# Fitting an antibody to a patch of acids and leucines

How does an antibody grip a surface where charged and oily side chains lie together? Carboxylates are costly to pull out of water without a polar partner, while hydrocarbon groups favor burial. The site on this target, a bacterial gamma-butyrobetaine hydroxylase-like N-terminal domain-containing protein, offers both. Every structure here, and every gain, loss or tie, is a computational estimate rather than a measurement.

Target sequence: MNPAFQPVRLEASAEDQTLTVGWADEHVSTYSYEGLRRACPCAECRGGHAGMAEPVDPIVFELPSLMTYEIEELRPAGHYALQITWGDGHSSGLFRWETLRGYG

Starting antibody Fv: VH: EVQLVESGGGLVQPGGSLRLSCAASGFTFSVYRIHWVRQAPGQGLEWVAYIRLDKSEISYADSVKGRFTISADTSKNTAYLQMNSLRAEDTAVYYCARGKELLGLNGYTFYLDYWGQGTLVTVSS VL: DIQMTQSPSSLSASVGDRVTITCRASQSIGDNLAWYQQKPGKAPKLLIYSASILWSGVPSRFSGSRSGTDFTLTISSLQPEDFATYYCQQGDEYSGIWTFGQGTKVEIK

The predicted pose of the binder on its target:
């Protein structure tokens, strides 16, 4: 497996409103909760199944946050993706590690 | 930069009262736990209390429940520890510290990432 | 309450020695353990969080590990600035109670 897509550390901080991923190639990515919620790849968030595989514009991770989010659970889906359970119960999107790494 | 500065320590008689302050800067005060940790002369660290304003959470060690009250004022970015009915065993350096909470794959972890330099409280007749 | 039992209470070591300090939790806490260093007259400093993750700026000679409820802080090659007292700590999400181990003093031999 390409080490750039292999997560070895995962840290969600409600205080900072960020998710941090450490990768096996020693790169560290930090994603805002706002950006992650806007980037959710599920059918509901994308307006249908046709948009589910398409990455969003990475600028969503640079936008000011309009609200405070909670993450209740982080769960790997096989070796290829991360499932995030939000405080409102939303959990239907799977964030592929390759897609997350592509965001920065 | 994250800073925490304690003040208000001093000499007080047993049964007396004292209020400590922890002035914070460089971060959003209301979303972090702010802790008091004390250390008696020649002894180890003892956790005392924390407050987290955004969730209205307060917790106390059993040794201080009913005698100490933690509070905070967001307009001043300051936490307070009101200490009443002081005893000789309350003599210590009192530190304030910022609490951190992380969710990972193996659940939550909790630690204190930044500390003040401490203020000395001496309870003596 | 969750109790943290540290050992040894003190040790003497020379510069260059491998030093191991242990901390045992009274029940399962997963990776919910941090290590702190304190020098005389100074506030504690965070060394390791989440059992094994080095805090920013901490030298790589420090490492942390877990086996069940047993946690280990290792200094691979002791340096003069490492003579200090070390504490482990956990915070309990459910009770809201935080506890420290009693400390391990590392002294020059």
């Amino acid at each position: 497996m390409n080490p750039a897509f292999q997560p070895v550390r995962l840290e969600a901080s409600a205080e900072d409103q960020t998710l941090t991923v450490g990768w096996a190639d020693e790169h560290v990515s930090t994603y805002s909760y706002e950006g992650l919620r806007r980037a959710c790849p599920c059918a509901e968030c994308r307006g249908g199944h046709a948009g589910m595989a398409e990455p969003v514009d990475p600028i969503v991770f640079e936008l000011p946050s309009l609200m405070t989010y909670e993450i209740e659970e982080l769960r790997p889906a096989g070796h290829y993706a991360l499932q995030i359970t939000w405080g409102d119960g939303h959990s239907s999107g799977l964030f592929r590690w390759e897609t997350l790494r592509g965001y920065g | 930069e994250v800073q925490l500065v304690e003040s208000g320590g001093g000499l007080v008689q047993p049964g007396g009262s004292l209020r400590l302050s922890c002035a914070a800067s460089g971060f959003t005060f209301s979303v972090y736990r702010i802790h008091w940790v004390r250390q008696a002369p020649g002894q180890g660290l003892e956790w005392v209390a924390y407050i987290r304003l955004d969730k209205s959470e307060i917790s106390y060690a059993d040794s201080v429940k009913g005698r100490f009250t933690i509070s905070a004022d967001t307009s001043k970015n300051t936490a307070y520890l009101q200490m009443n009915s002081l005893r000789a065993e309350d003599t210590a350096v009192y530190y304030c510290a910022r609490g951190k909470e992380l969710l990972g794959l193996n659940g939550y972890t909790f630690y204190l990432d930044y500390w003040g330099q401490g203020t000395l409280v001496t309870v003596s007749s | 309450d969750i109790q943290m039992t540290q050992s040894p209470s003190s040790l003497s070591a020379s510069v260059g020695d491998r030093v191991t300090i242990t901390c045992r939790a009274s029940q399962s806490i997963g990776d919910n353990l941090a290590w702190y260093q304190q020098k005389p007259g100074k506030a504690p400093k965070l060394l390791i969080y989440s059992a094994s993750i080095l805090w920013s700026g901490v030298p790589s000679r420090f490492s942390g590990s877990r086996s069940g409820t047993d946690f280990t802080l290792t200094i691979s090659s002791l340096q003069p600035e490492d003579f200090a007292t070390y504490y482990c700590q956990q915070g309990d999400e459910y009770s809201g109670i935080w506890t420290f181990g009693q400390g391990t003093k590392v002294e020059i031999k």

Antibody residues carry HC or LC for heavy or light chain, and unprefixed residues are the target's. Numbering is sequential along each chain.

Initially, CDR-H3, the third heavy-chain binding loop, lies against target strands 9–13 and 72–76, with HC Lys100 forming salt bridges to nearby Glu15 and Asp16. Each mutant is made from and compared with the working design, the best so far.

## HC Y32N, L103F and L105I

HC Tyr32 touches Glu15 and hydrogen-bonds to Asp16. HC Leu103 pairs its backbone with Ala12 and rests on Ile71 and Leu74, while HC Leu105 covers Leu10, Leu74 and Pro76. What happens with asparagine, phenylalanine and isoleucine?

Prediction: The mutant ranks far lower. No reliable bound structure emerges, so the cause is unclear.

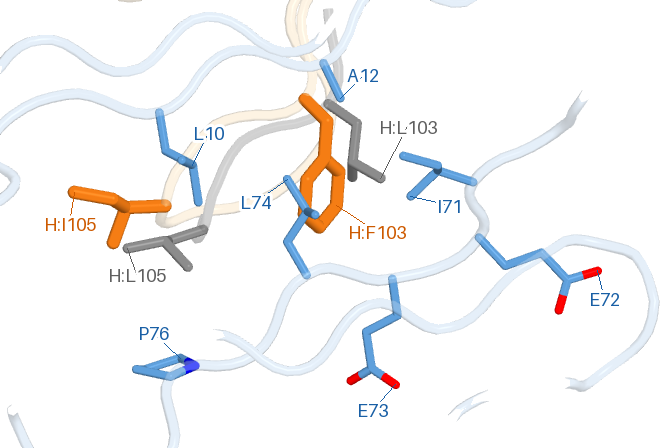
HC L103F and L105I overlaid on the earlier pose near Leu10, Ile71 and Leu74, with old side chains gray, new ones orange and target residues blue. Dashes in these pictures mark polar contacts in a single prediction; the description keeps to bonds found in a majority of the models.

## HC Y32L, L103I and Y108F

HC Tyr32 bonds to Asp16, HC Leu103 meets Ile71 and Leu74, and HC Tyr108 grazes Ile71. What comes of dropping both hydroxyls and moving the leucine's branch?

Prediction: The calculation strongly disfavors this set. Its placement is uncertain, though leucine cannot reproduce a tyrosine side chain's hydrogen bonding.

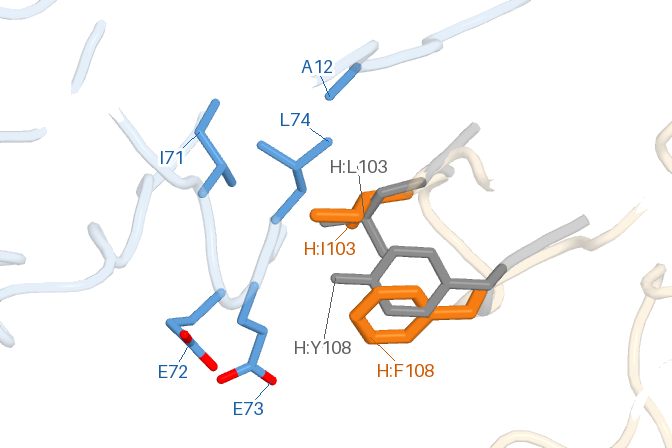
HC L103I and Y108F beside Ala12, Ile71 and Leu74.

## HC V31H, L103D and G104Y

HC Val31 leans on Glu15, HC Leu103 covers Ile71 and Leu74, and HC Gly104 brushes Leu10. How do histidine, aspartate and tyrosine fare?

Prediction: They are predicted to destabilize the complex severely. The new contacts are unresolved, but a carboxylate facing hydrocarbon is one plausible cost.

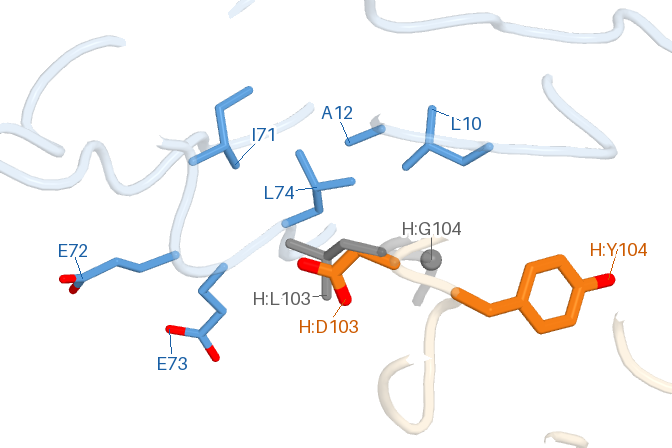
HC L103D and G104Y superimposed on the earlier pose near Leu10, Ile71 and Leu74.

## HC L105R and Y108W

HC Leu105 sits against Leu10, Leu74 and Pro76, and HC Tyr108 just reaches Ile71. Do arginine and tryptophan suit these spots?

Prediction: The pair is predicted to be very harmful, and its binding geometry is uncertain. Charge among nonpolar residues could be responsible, as could the larger ring.

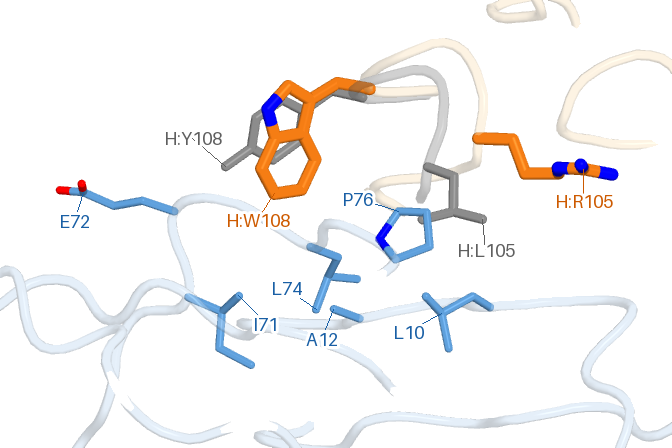
HC L105R and Y108W placed on the earlier pose beside Leu10, Ile71, Leu74 and Pro76.

## HC Y32L, L102V and L103F

HC Tyr32 contacts Glu15 and Asp16, HC Leu102 lies over Glu11 and Ser13, and HC Leu103 meets Ile71 and Leu74. What if the first two shrink while the third grows?

Prediction: Binding is predicted to diminish sharply. With no dependable structure, contacts cannot explain the drop.

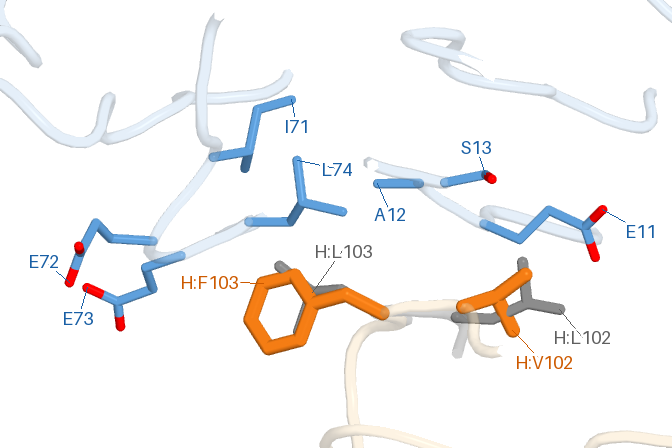
HC L102V and L103F with Glu11, Ser13, Ile71 and Leu74.

## HC Y32H and Y108R

HC Tyr32 engages Glu15 and Asp16, whereas HC Tyr108 only skims Ile71. What do histidine and arginine make of these positions?

Prediction: This mutant ranks higher and becomes the working design. HC Arg108 hydrogen-bonds to the Ile71 backbone, and HC His32 stays against Glu15. The hydrogen bond to Asp16 goes, as do those from HC Lys100 to Ser13 and LC Tyr49 to Arg9. The new bond and extra positive charge near an acidic surface may outweigh those losses.

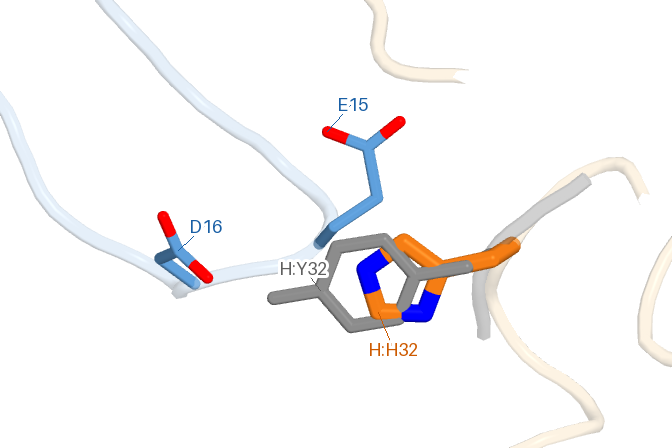
HC Y32H next to Glu15 and Asp16.

## HC L103F and LC Y49V

HC Leu103 now touches Glu73 as well as Ile71 and Leu74. The framework residue LC Tyr49 lies against Glu11 and hydrogen-bonds to it. Can phenylalanine and valine stand in?

Prediction: The combination is heavily disfavored by the calculation, with no trustworthy pose. Valine lacks a hydroxyl for Glu11, and phenylalanine may fit the strands poorly.

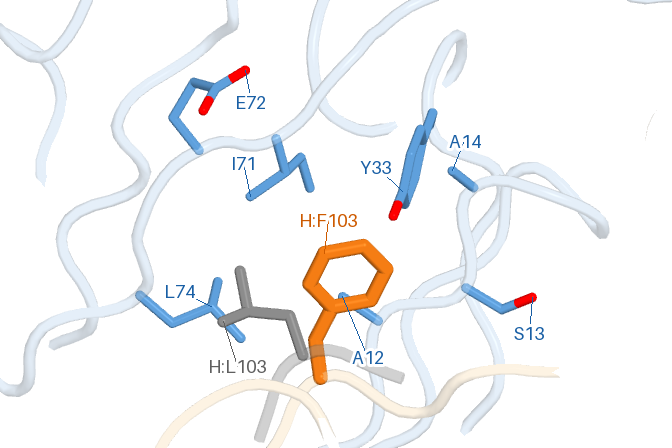
HC L103F overlaid on the earlier pose among Ala12, Ile71 and Leu74.

## HC L53P and Y111F

Neither HC Leu53 in CDR-H2 nor HC Tyr111 in CDR-H3 touches the target consistently. Do proline and phenylalanine make a difference?

Prediction: They are predicted to stabilize the complex, and both are kept. Neither makes lasting target contact, but HC Lys100 regains its hydrogen bond to Ser13. An indirect effect on loop shape is possible.

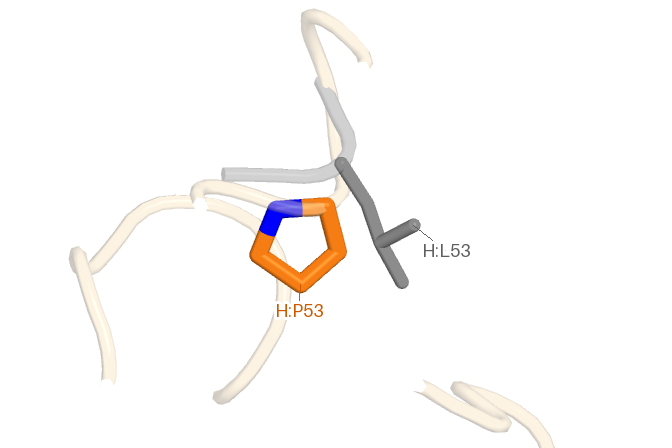
HC L53P, with no target residue near enough to draw.

## HC G99V and L105I

HC Gly99 grazes Glu15, and HC Leu105 currently rests on Leu10 and Leu74. What follows from branching both near the backbone?

Prediction: The edits are predicted to be harmless, ranking about level, and are not adopted. HC Ile105 adds Arg75 and Pro76 to its contacts, HC Val99 hardly reaches Glu15, and HC Val31 loses its packing there. Gains and losses may cancel.

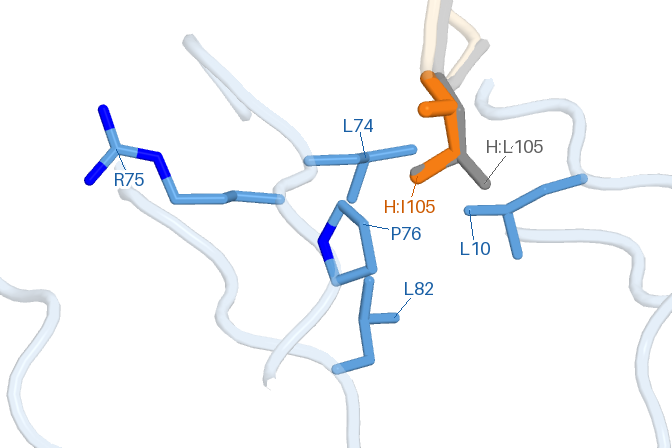
HC L105I amid Leu10, Leu74, Arg75 and Pro76.

## HC V31I and L105W

HC Val31 touches Glu15, while HC Leu105 spans Leu10 and Leu74. How does the site receive larger hydrophobic groups?

Prediction: The mutant ranks lower. HC Ile31 still meets Glu15, and HC Trp105 keeps Leu10 but trades Leu74 for Pro76 and Trp97. The ring may be too big for leucine's place.

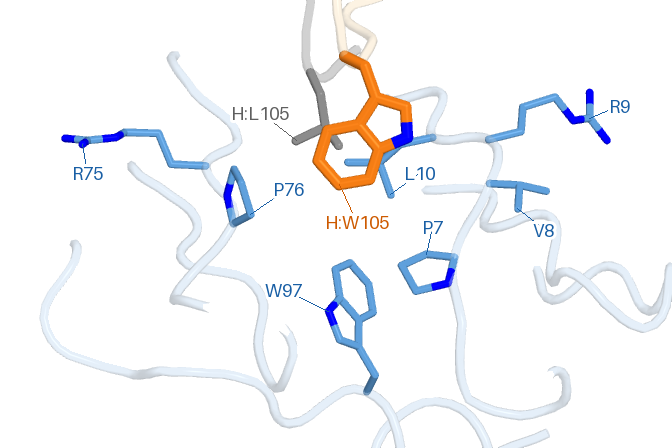
HC L105W near Leu10, Pro76 and Trp97.

## HC G104F and L105E

HC Gly104 lightly brushes Leu10 and Leu74, the same pair that HC Leu105 covers. What about a ring followed by an acid?

Prediction: These edits are predicted to diminish binding greatly. No clear pose results. Glutamate probably suits the leucines poorly, and phenylalanine may crowd the loop.

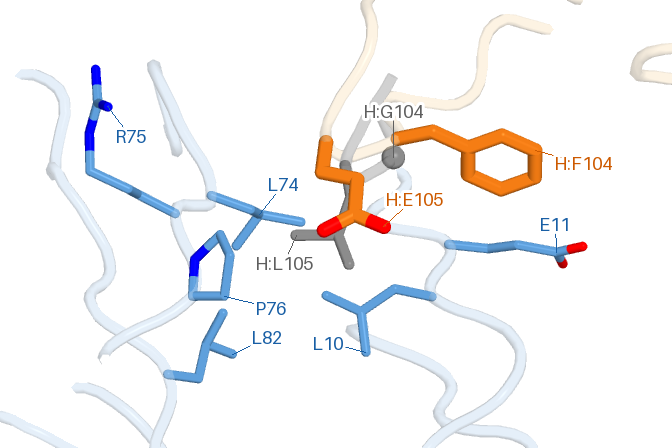
HC G104F and L105E superimposed on the earlier pose by Leu10, Leu74 and Pro76.

## HC L103F and LC I53V

HC Leu103 lies on Ile71, Glu73 and Leu74, and LC Ile53 leans on Arg9. What if the former grows and the latter shrinks?

Prediction: The result ranks far lower. Yet HC Phe103 retains its neighbors and the Ala12 backbone bond while adding Glu72, LC Val53 keeps Arg9, and HC Leu105 regains Pro76. These contacts do not explain the decline, though strain from the ring is conceivable.

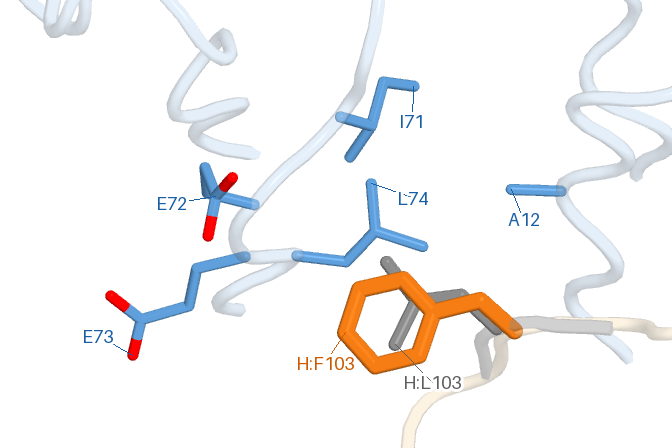
HC L103F against Ala12 and Ile71 through Leu74.

## HC G99E and LC Y49M

HC Gly99 sits at the fringe of Glu15, and LC Tyr49 hydrogen-bonds to Glu11. How do glutamate and methionine compare?

Prediction: The calculation strongly disfavors them. Neither holds a target contact, and HC Val31 slips off Glu15, although HC Arg108 gains a bond to the Glu72 backbone. Losing the Glu11 contact and adding an acid near Glu15 are both likely costs.

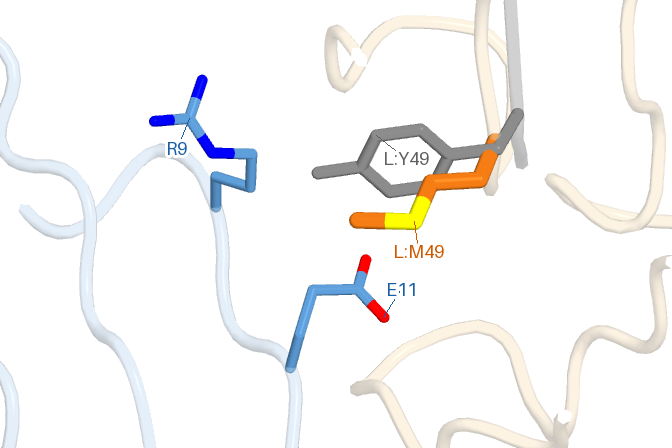
LC Y49M with Arg9 and Glu11.

## HC R52K, G104T and F110Y

HC Arg52 and HC Phe110 have no persistent target contacts, and HC Gly104 skims Leu10 and Leu74. What do lysine, threonine and tyrosine bring?

Prediction: The trio is predicted to boost binding and joins the working design. HC Thr104 only grazes Leu10, and the other two still lack steady contacts, so the interface offers no clear explanation. Threonine might restrain the loop.

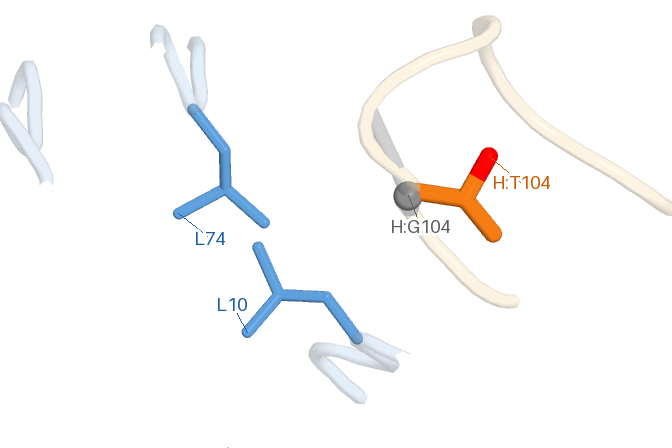
HC G104T beside Leu10 and Leu74.

## HC L103V and LC Y49F

HC Leu103 reaches Ile71, Glu73 and Leu74, while LC Tyr49 bonds to Glu11. What does trimming a carbon from one and a hydroxyl from the other do?

Prediction: This is predicted to be harmful. HC Val103 keeps the Ala12 backbone bond but loses Ile71, and LC Phe49 merely brushes Arg9 and Glu11. HC Arg108 gains a salt bridge and a backbone hydrogen bond with Glu72, apparently too little to compensate.

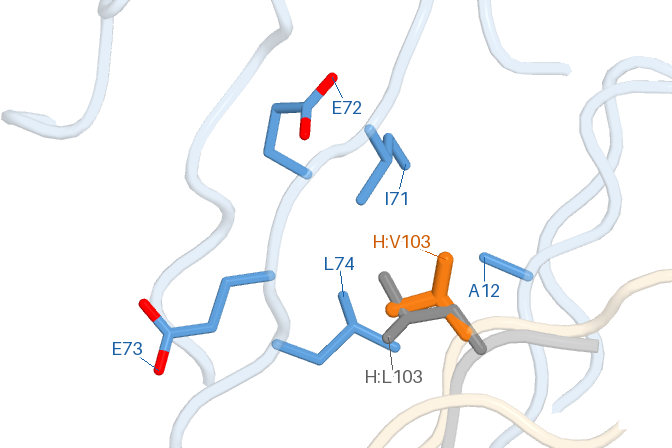
HC L103V near Ala12, Ile71, Glu73 and Leu74.

## The final design: HC Y32H, R52K, L53P, G104T, Y108R, F110Y and Y111F

The best design overall carries these seven edits. It ranks far higher than the start, and its interface is modelled with confidence.

Final sequence: VH: EVQLVESGGGLVQPGGSLRLSCAASGFTFSVHRIHWVRQAPGQGLEWVAYIKPDKSEISYADSVKGRFTISADTSKNTAYLQMNSLRAEDTAVYYCARGKELLTLNGRTYFLDYWGQGTLVTVSS VL: DIQMTQSPSSLSASVGDRVTITCRASQSIGDNLAWYQQKPGKAPKLLIYSASILWSGVPSRFSGSRSGTDFTLTISSLQPEDFATYYCQQGDEYSGIWTFGQGTKVEIK

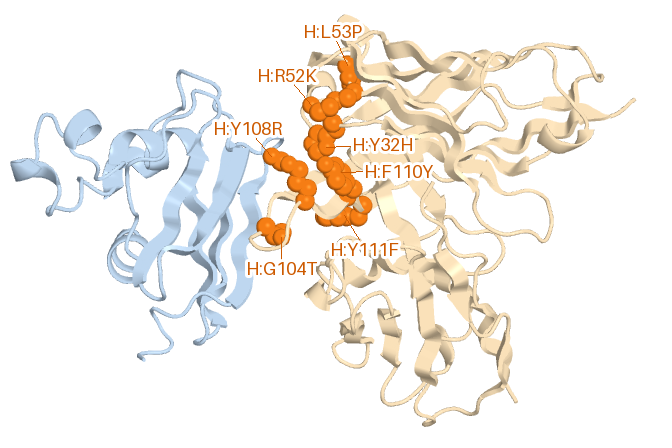
The whole final complex, with the target pale blue, the antibody pale orange and side chains changed from the start as orange spheres.

## What this target wants

The predictions favor a compact aliphatic center. HC Leu103 pairs its backbone with Ala12 and covers Ile71, Glu73 and Leu74. Every mutant replacing it ranks lower, though always with other edits present. HC Leu105 covers Leu10 and Leu74, where isoleucine also appears tolerable, and HC Leu102 lies over Glu11 and Ser13.

Around that center, the calculation favors positive charges and hydrogen-bond donors: HC Lys100 for Ser13, Glu15 and Asp16, HC Arg108 for the Ile71 backbone, and LC Tyr49 for Glu11. HC Val31 and HC His32 flank Glu15, and LC Ile53 meets Arg9.

Judging from edits made in combination, the predictions argue against charge at HC 103 or 105, aromatic rings at HC 103 through 105, an acid at HC 99, and loss of the LC Tyr49 hydroxyl. Extra contacts alone do not ensure a higher rank, and positions that scarcely touch the target are also worth exploring.